# Tuning a minibinder against 4-hydroxybenzoyl-CoA thioesterase

The starting design is a 72-residue minibinder that lays its second helix across a sheet of the target, 4-hydroxybenzoyl-CoA thioesterase from a Planctomycetaceae bacterium. Every structure and binding effect described here is computed, not measured.

Target sequence: MSSPFVYSQRVEFRDTDAAGVAHFSTFFIWMEEAEHAALRNIGTSVVAKRDGITMSWPRVAAKCDYKSPVRFEDLLEVHVSIEKLGTRSVTYHFVFYSGDRELAVGTITTVCCQLVDGKWTSADIPSDIRAKLESLVIAA

Starting design: GELREEILAFLEEAAKRFNFSEDLVDDMLEVVLEDAKEIMASPDKNKMLFVVVRHNGAEPMILQIDLEKYMQ

Predicted complex (target, then binder):
Amino acid sequence: MSSPFVYSQRVEFRDTDAAGVAHFSTFFIWMEEAEHAALRNIGTSVVAKRDGITMSWPRVAAKCDYKSPVRFEDLLEVHVSIEKLGTRSVTYHFVFYSGDRELAVGTITTVCCQLVDGKWTSADIPSDIRAKLESLVIAA
Amino acid sequence: GELREEILAFLEEAAKRFNFSEDLVDDMLEVVLEDAKEIMASPDKNKMLFVVVRHNGAEPMILQIDLEKYMQ
Repeated sequence: MSSPFVYSQRVEFRDTDAAGVAHFSTFFIWMEEAEHAALRNIGTSVVAKRDGITMSWPRVAAKCDYKSPVRFEDLLEVHVSIEKLGTRSVTYHFVFYSGDRELAVGTITTVCCQLVDGKWTSADIPSDIRAKLESLVIAA
Repeated sequence: GELREEILAFLEEAAKRFNFSEDLVDDMLEVVLEDAKEIMASPDKNKMLFVVVRHNGAEPMILQIDLEKYMQ
């Protein structure tokens, strides 16, 4: 049975305000953690070394649309996929669930770069990494 | 335009902090502008764009843009 990558996270007391509701900023942290877990699952990382060259994925844009409060003790399932896979960029798509209830939808866009002579320089996504990322792409 | 200049100024500041090359800044700018266009065209009422540069585990740099002021 095939399914999108799912990152699970229990909402802890520190994730919430005095009313037990998660802060907006916590969603960015959860999306970052979910992205890292998804990349790990497909055999890569947000920072990787390839043939002596360090590559990385600085993020440049994010959006999150909140549909329902997320509360202390909720068991979140964050469904991670790729909405756009460009030549040098990736836009990740995140849907937050608790049970069957959709709580939020977010995106993060990152750009592929490599370290060249002490500077982070734009780079095409290497073909082997691109092949791994394709397993996360939303089917048309 | 005014939106492009605002985003570029922010990305150039990030480039000083993180040592990004000009071509990386140019690619980042293109990506952010495309995301902005998609948000402005969306039926969603939320027109806030967050330009977030996070690199090397350092504290992120964040620019909040209310895209409504660039619509019309």

The binder's first strand pairs with the target's backbone at Val60 and Ala62, while the loop before its second helix pairs with target Trp120.

## The second helix and the paired strand

Q: What is the predicted binding consequence of L24E?

A: Reduced binding. Leu24, on the binder's second helix, nestles among target Val111, Cys113, Trp120, Thr121 and Ser122. Glutamate keeps only Thr121 and a hydrogen bond to Ser122's backbone, probably because a charge suits this greasy patch poorly.

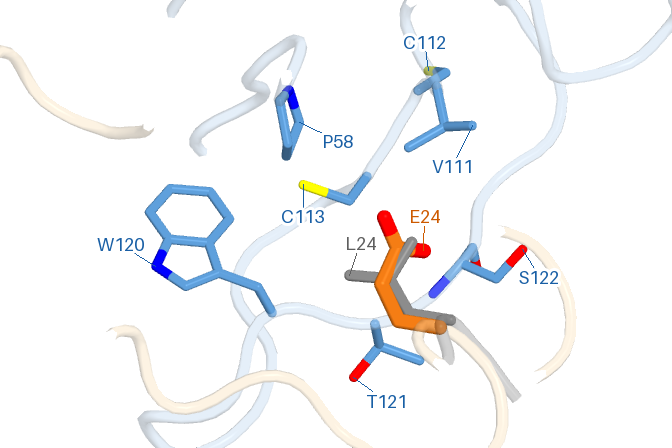
L24E, with the old side chain gray, the new one orange, and target residues including Val111, Cys113 and Trp120 blue. Here and below, any dashes link polar atoms that lie close in one sampled model; only those that persist from model to model count as bonds in the text.

Q: What happens to binding in the R54Q variant?

A: It is predicted to rise, and R54Q enters the baseline. Arg54, on the binder's strand, forms a salt bridge with target Glu32 but sits near the positive Arg59. Glutamine instead hydrogen-bonds to Arg59, including backbone to backbone. Less repulsion and better pairing plausibly outweigh the lost bridge.

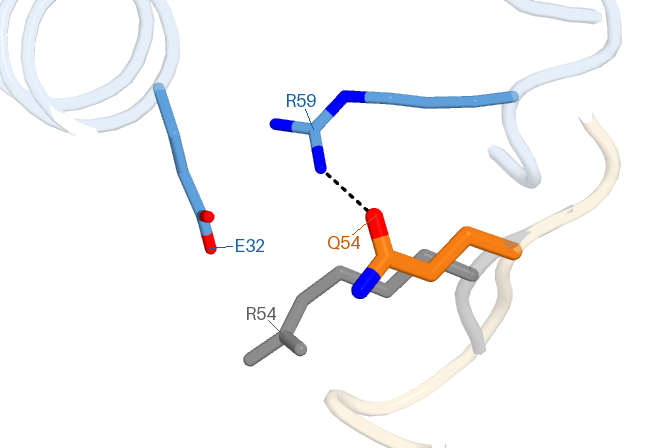
R54Q beside target Glu32 and Arg59.

Q: Would L24W tighten or loosen the grip on the target?

A: Loosen it greatly, in the model. Tryptophan reaches target Pro58 and Val60 but leaves Cys113 and Trp120, and binder Met28 loses Pro58. The ring seems too bulky for leucine's place.

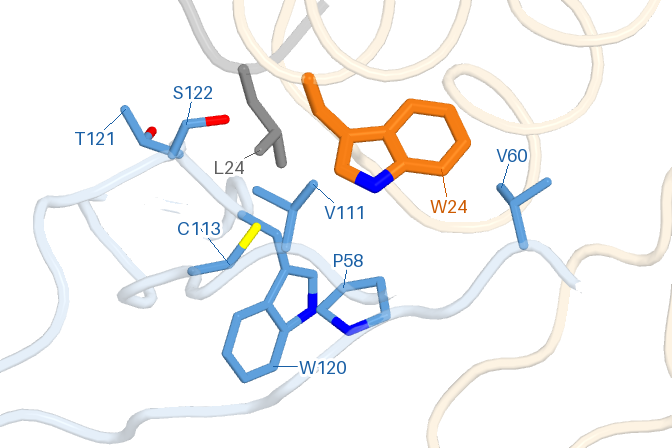
L24W among target Pro58, Val60, Val111 and Trp120.

## Around target Trp120 and Pro58

Q: Would skipping F18W/S21V/H55M mean missing a better binder?

A: No, predicted binding falls sharply. Binder position 18, on the first helix, only grazes target Trp120 either way. In the loops, Val21 keeps backbone pairing with Trp120 and gains target Lys119 and Thr121, but lacks serine's additional hydrogen bond. Met55 loses histidine's bond to target Ser56. These losses may matter, though no mutation is isolated.

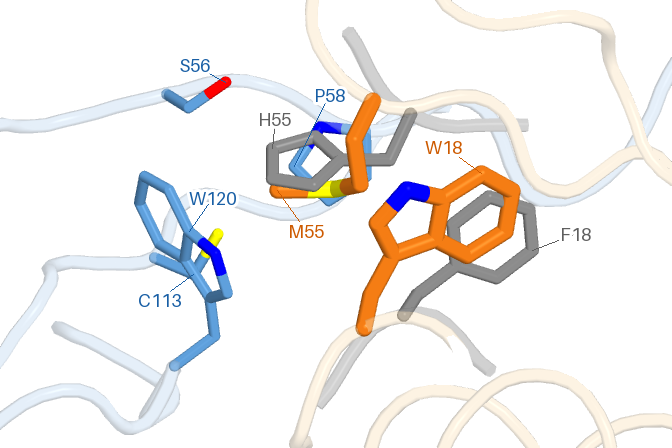
H55M and F18W with target Ser56, Pro58 and Trp120.

Q: How does F20Y alter the interaction?

A: The computed interaction is essentially unaltered, so Phe20 stays. This binder loop residue rests against target Pro58 and Trp120. Tyrosine keeps only Trp120, which may be the more important contact.

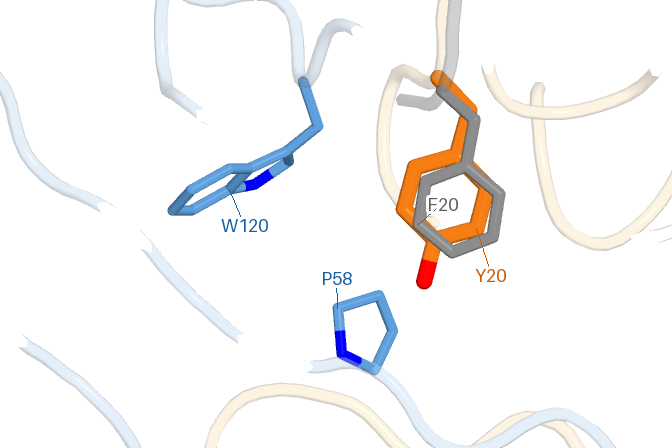
F20Y beside target Pro58 and Trp120.

Q: What does D23W/L24I/V52E mean for binding?

A: Much weaker predicted binding. On the helix, Trp23 loses aspartate's hydrogen bond to target Ser122, and Ile24 loses target Val111 and Ser122. On the strand, Glu52 gains a salt bridge to target Arg59 but gives up pairing with Val60 and packing against Ala62. Any of the three could be responsible.

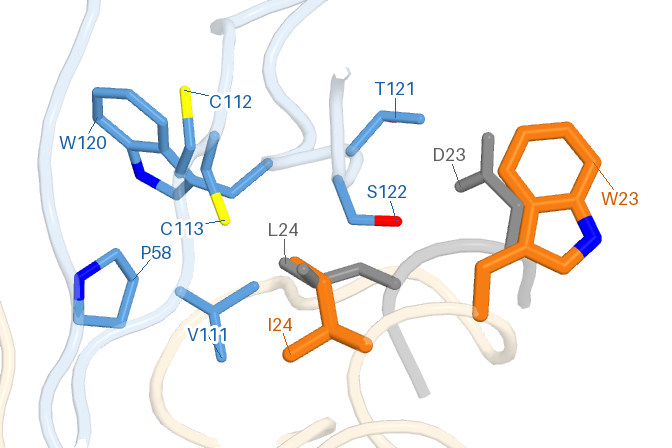
L24I and D23W near target Val111, Cys113 and Ser122.

Q: What happens to binding with M28V?

A: It is expected to drop steeply. Met28, on the second helix, spans target Pro58 and Val60, whereas valine reaches only Val60. A long, flexible side chain apparently fills this space better.

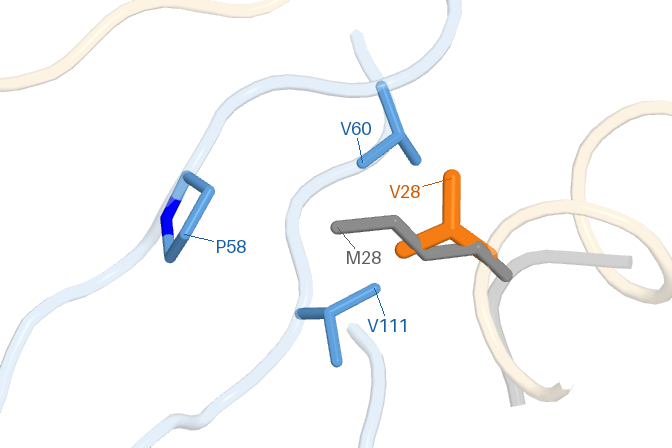
M28V with target Pro58, Val60 and Val111.

## Along the strand and across the sheet

Q: Would K16E/K47L/Q54R tighten or loosen the grip?

A: Loosen it, by prediction. Binder positions 16 and 47 have no lasting target contact before or after. Arg54 regains target Glu32 but forfeits glutamine's bonds to Arg59. Given R54Q's effect alone, this reversal is the likely cause.

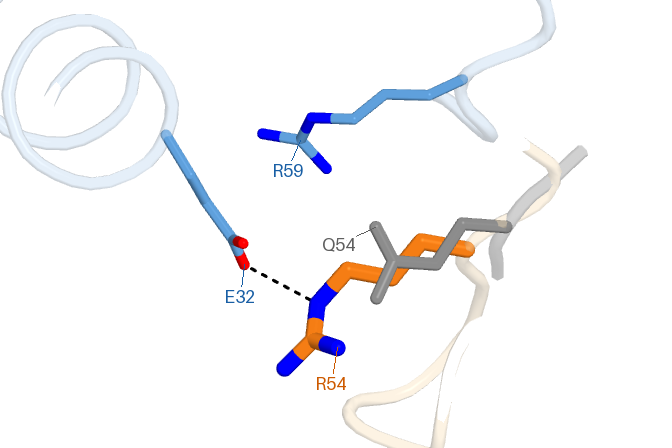
Q54R beside target Glu32 and Arg59.

Q: If I leave out D27Q, do I miss a better binder?

A: No, modelled binding is about the same, and Asp27 stays. This helix residue forms a salt bridge with target Arg88 and a hydrogen bond with Ser122. Glutamine simply lies against both and Val111, while binder Asp23 takes over the bridge, perhaps compensating.

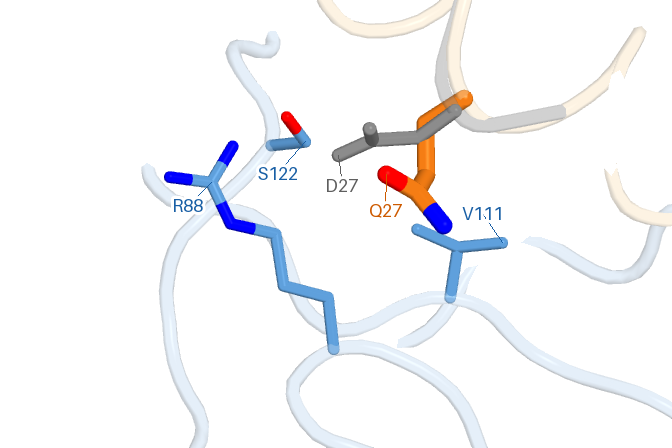
D27Q with target Arg88, Val111 and Ser122.

Q: How does F50M change the interaction?

A: Hardly at all in the prediction, so the baseline holds. Phe50, on the binder's strand, only brushes target Ala61 and Ala62. Methionine reaches target Phe28 without evident benefit.

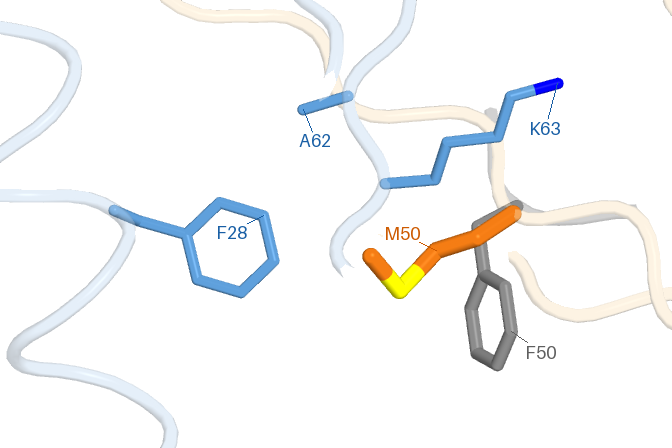
F50M near target Phe28, Ala62 and Lys63.

Q: What is the binding consequence of L24F?

A: Greatly reduced predicted binding. Phenylalanine keeps target Val111 and Cys113 but trades Trp120 for Pro58, which binder Met28 then loses. As with tryptophan, the ring may crowd its neighbor.

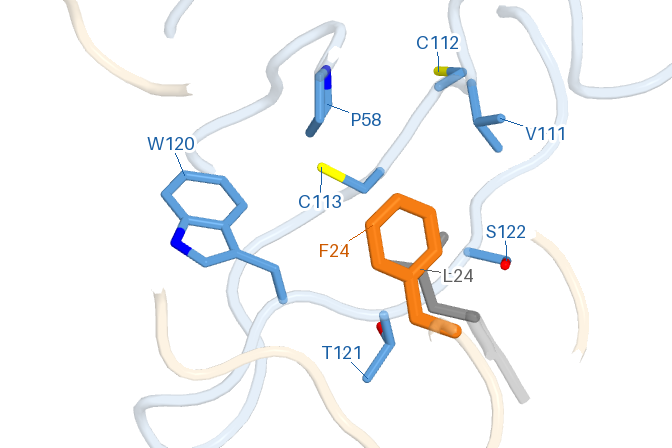
L24F among target Pro58, Val111, Cys113 and Trp120.

## The loops and their neighbors

Q: What happens to binding in the H55V variant?

A: It goes down in the model. Valine preserves this loop position's packing against target Pro58 and Trp120 but, like methionine earlier, loses the hydrogen bond to Ser56. That suggests histidine's polar ring is useful.

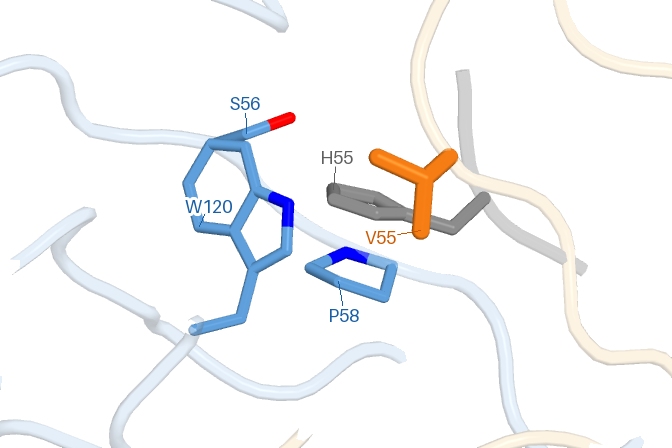
H55V with target Ser56, Pro58 and Trp120.

Q: Would A15G/D23T/F50Q tighten or loosen the grip?

A: Tighten it, as computed, and all three join the baseline. Gln50 hydrogen-bonds to the backbone of target Ala62, which phenylalanine only skimmed. Thr23 bonds to target Ser122 through its own backbone, replacing aspartate's contacts there, and position 15 has no steady contact either way. An amide suits a strand's polar edge, but the credit cannot be divided.

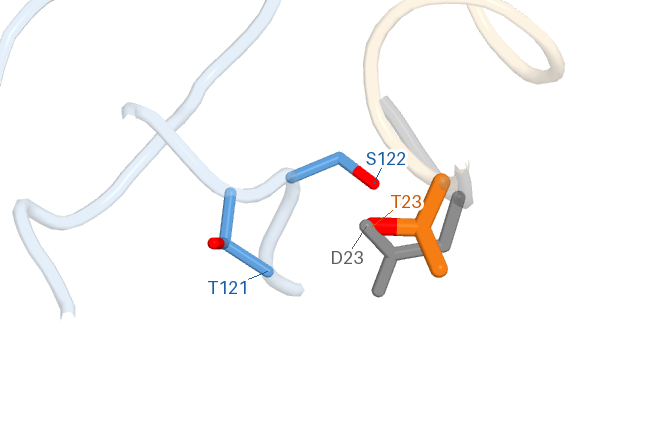
D23T beside target Thr121 and Ser122.

Q: Would dropping S21P/L24F/V32T mean missing a better binder?

A: No, predicted binding is far poorer, and no reliable bound arrangement emerges. In the baseline, Ser21 hydrogen-bonds to target Trp120, Leu24 fills its patch and Val32 grazes target Val60. L24F is already damaging alone, and proline, lacking both a backbone NH and a hydroxyl, may add to the harm.

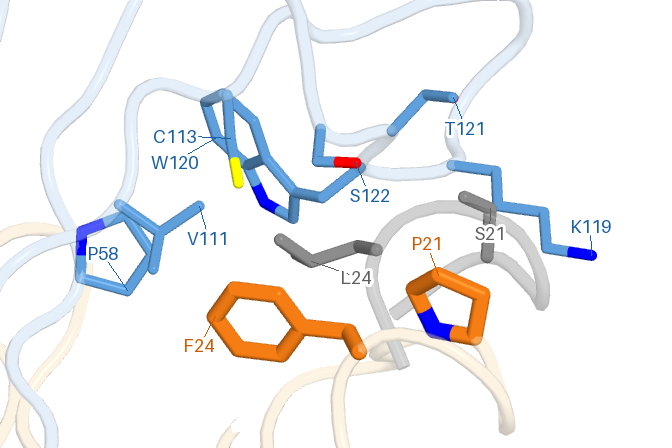
L24F and S21P with target Val111, Lys119 and Trp120.

Q: How does F18I alter the interaction?

A: The modelled interaction is diminished. Both side chains at this first-helix position scarcely meet target Trp120, so the contacts do not explain the loss.

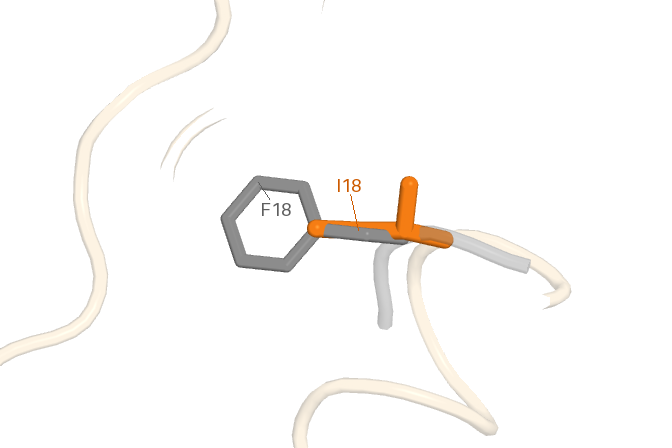
F18I, with no target residue near enough to draw.

Q: What does N56L mean for binding?

A: Enhanced predicted binding, and the baseline adopts it. Asn56, in a binder loop, makes only glancing contact with target Val47, Ser56 and Trp120. Leucine settles against Trp120, probably covering more of its nonpolar ring.

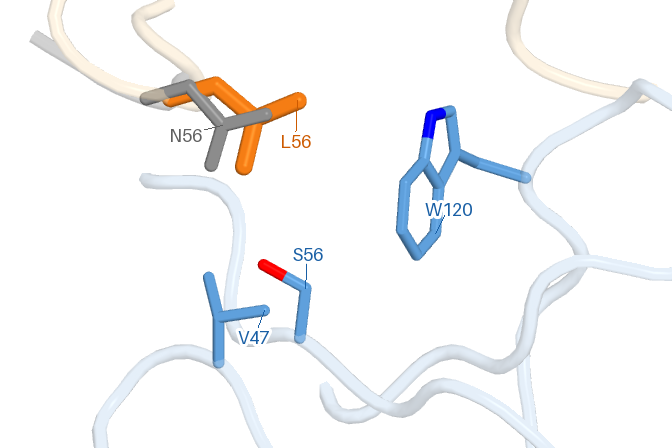
N56L near target Val47, Ser56 and Trp120.

## Helix and strand beside target Pro58 and Val60

Q: What happens to binding when L24F is made on this baseline?

A: It is predicted to fall sharply. Phe24 again leaves target Trp120 for Pro58, and binder Met28 again loses Pro58. The intervening mutations do not appear to make room for a ring.

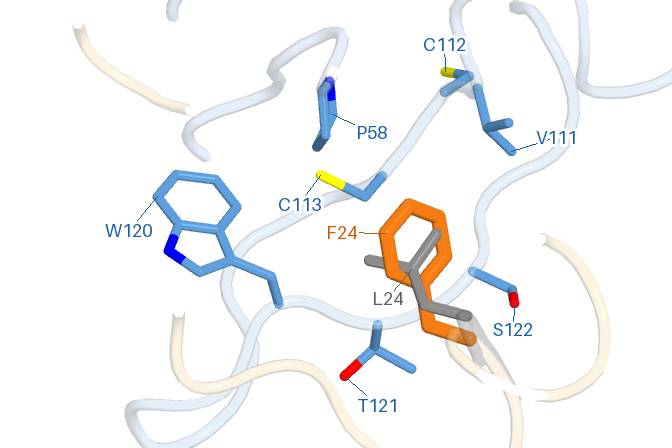
L24F with target Pro58, Val111, Cys113 and Trp120.

Q: Would V51I tighten or loosen the grip?

A: Neither, by prediction, so Val51 stays. Either side chain on the binder's strand barely reaches target Val60, presumably leaving the extra carbon little to do.

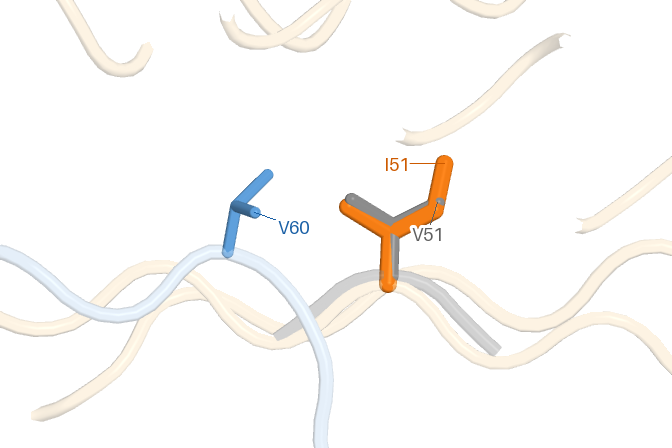
V51I beside target Val60.

## What this target wants

The best design carries A15G/D23T/F50Q/R54Q/N56L and is predicted to bind far better than the start, with a confidently modelled interface.

Final design: GELREEILAFLEEAGKRFNFSETLVDDMLEVVLEDAKEIMASPDKNKMLQVVVQHLGAEPMILQIDLEKYMQ

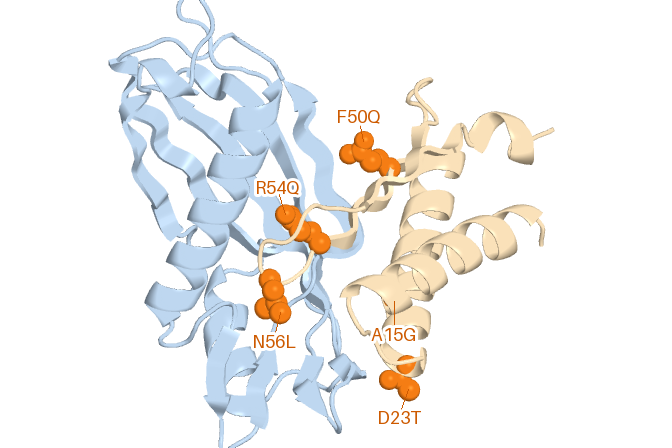
The final complex, with the target pale blue, the binder pale orange and side chains that differ from the start as orange spheres.

The predictions favor a closely fitted nonpolar center: binder Leu24 against target Val111, Cys113 and Trp120, and the long Met28 across target Pro58 and Val60. Around target Trp120, they favor an aromatic residue at binder position 20, leucine at 56, and histidine at 55, which also bonds to target Ser56. Binder Ser21 and Phe18 are best retained, though the evidence for Ser21 comes only from combined mutations.

Along the paired strand, they favor neutral hydrogen bonding: Gln54 beside target Arg59 and, less certainly, Gln50 beside Ala62, with binder Val52 pairing between them. They disfavor a negative charge or large ring at binder position 24, a short branched side chain at 28, valine at 55, and arginine at 54, next to the target's own Arg59.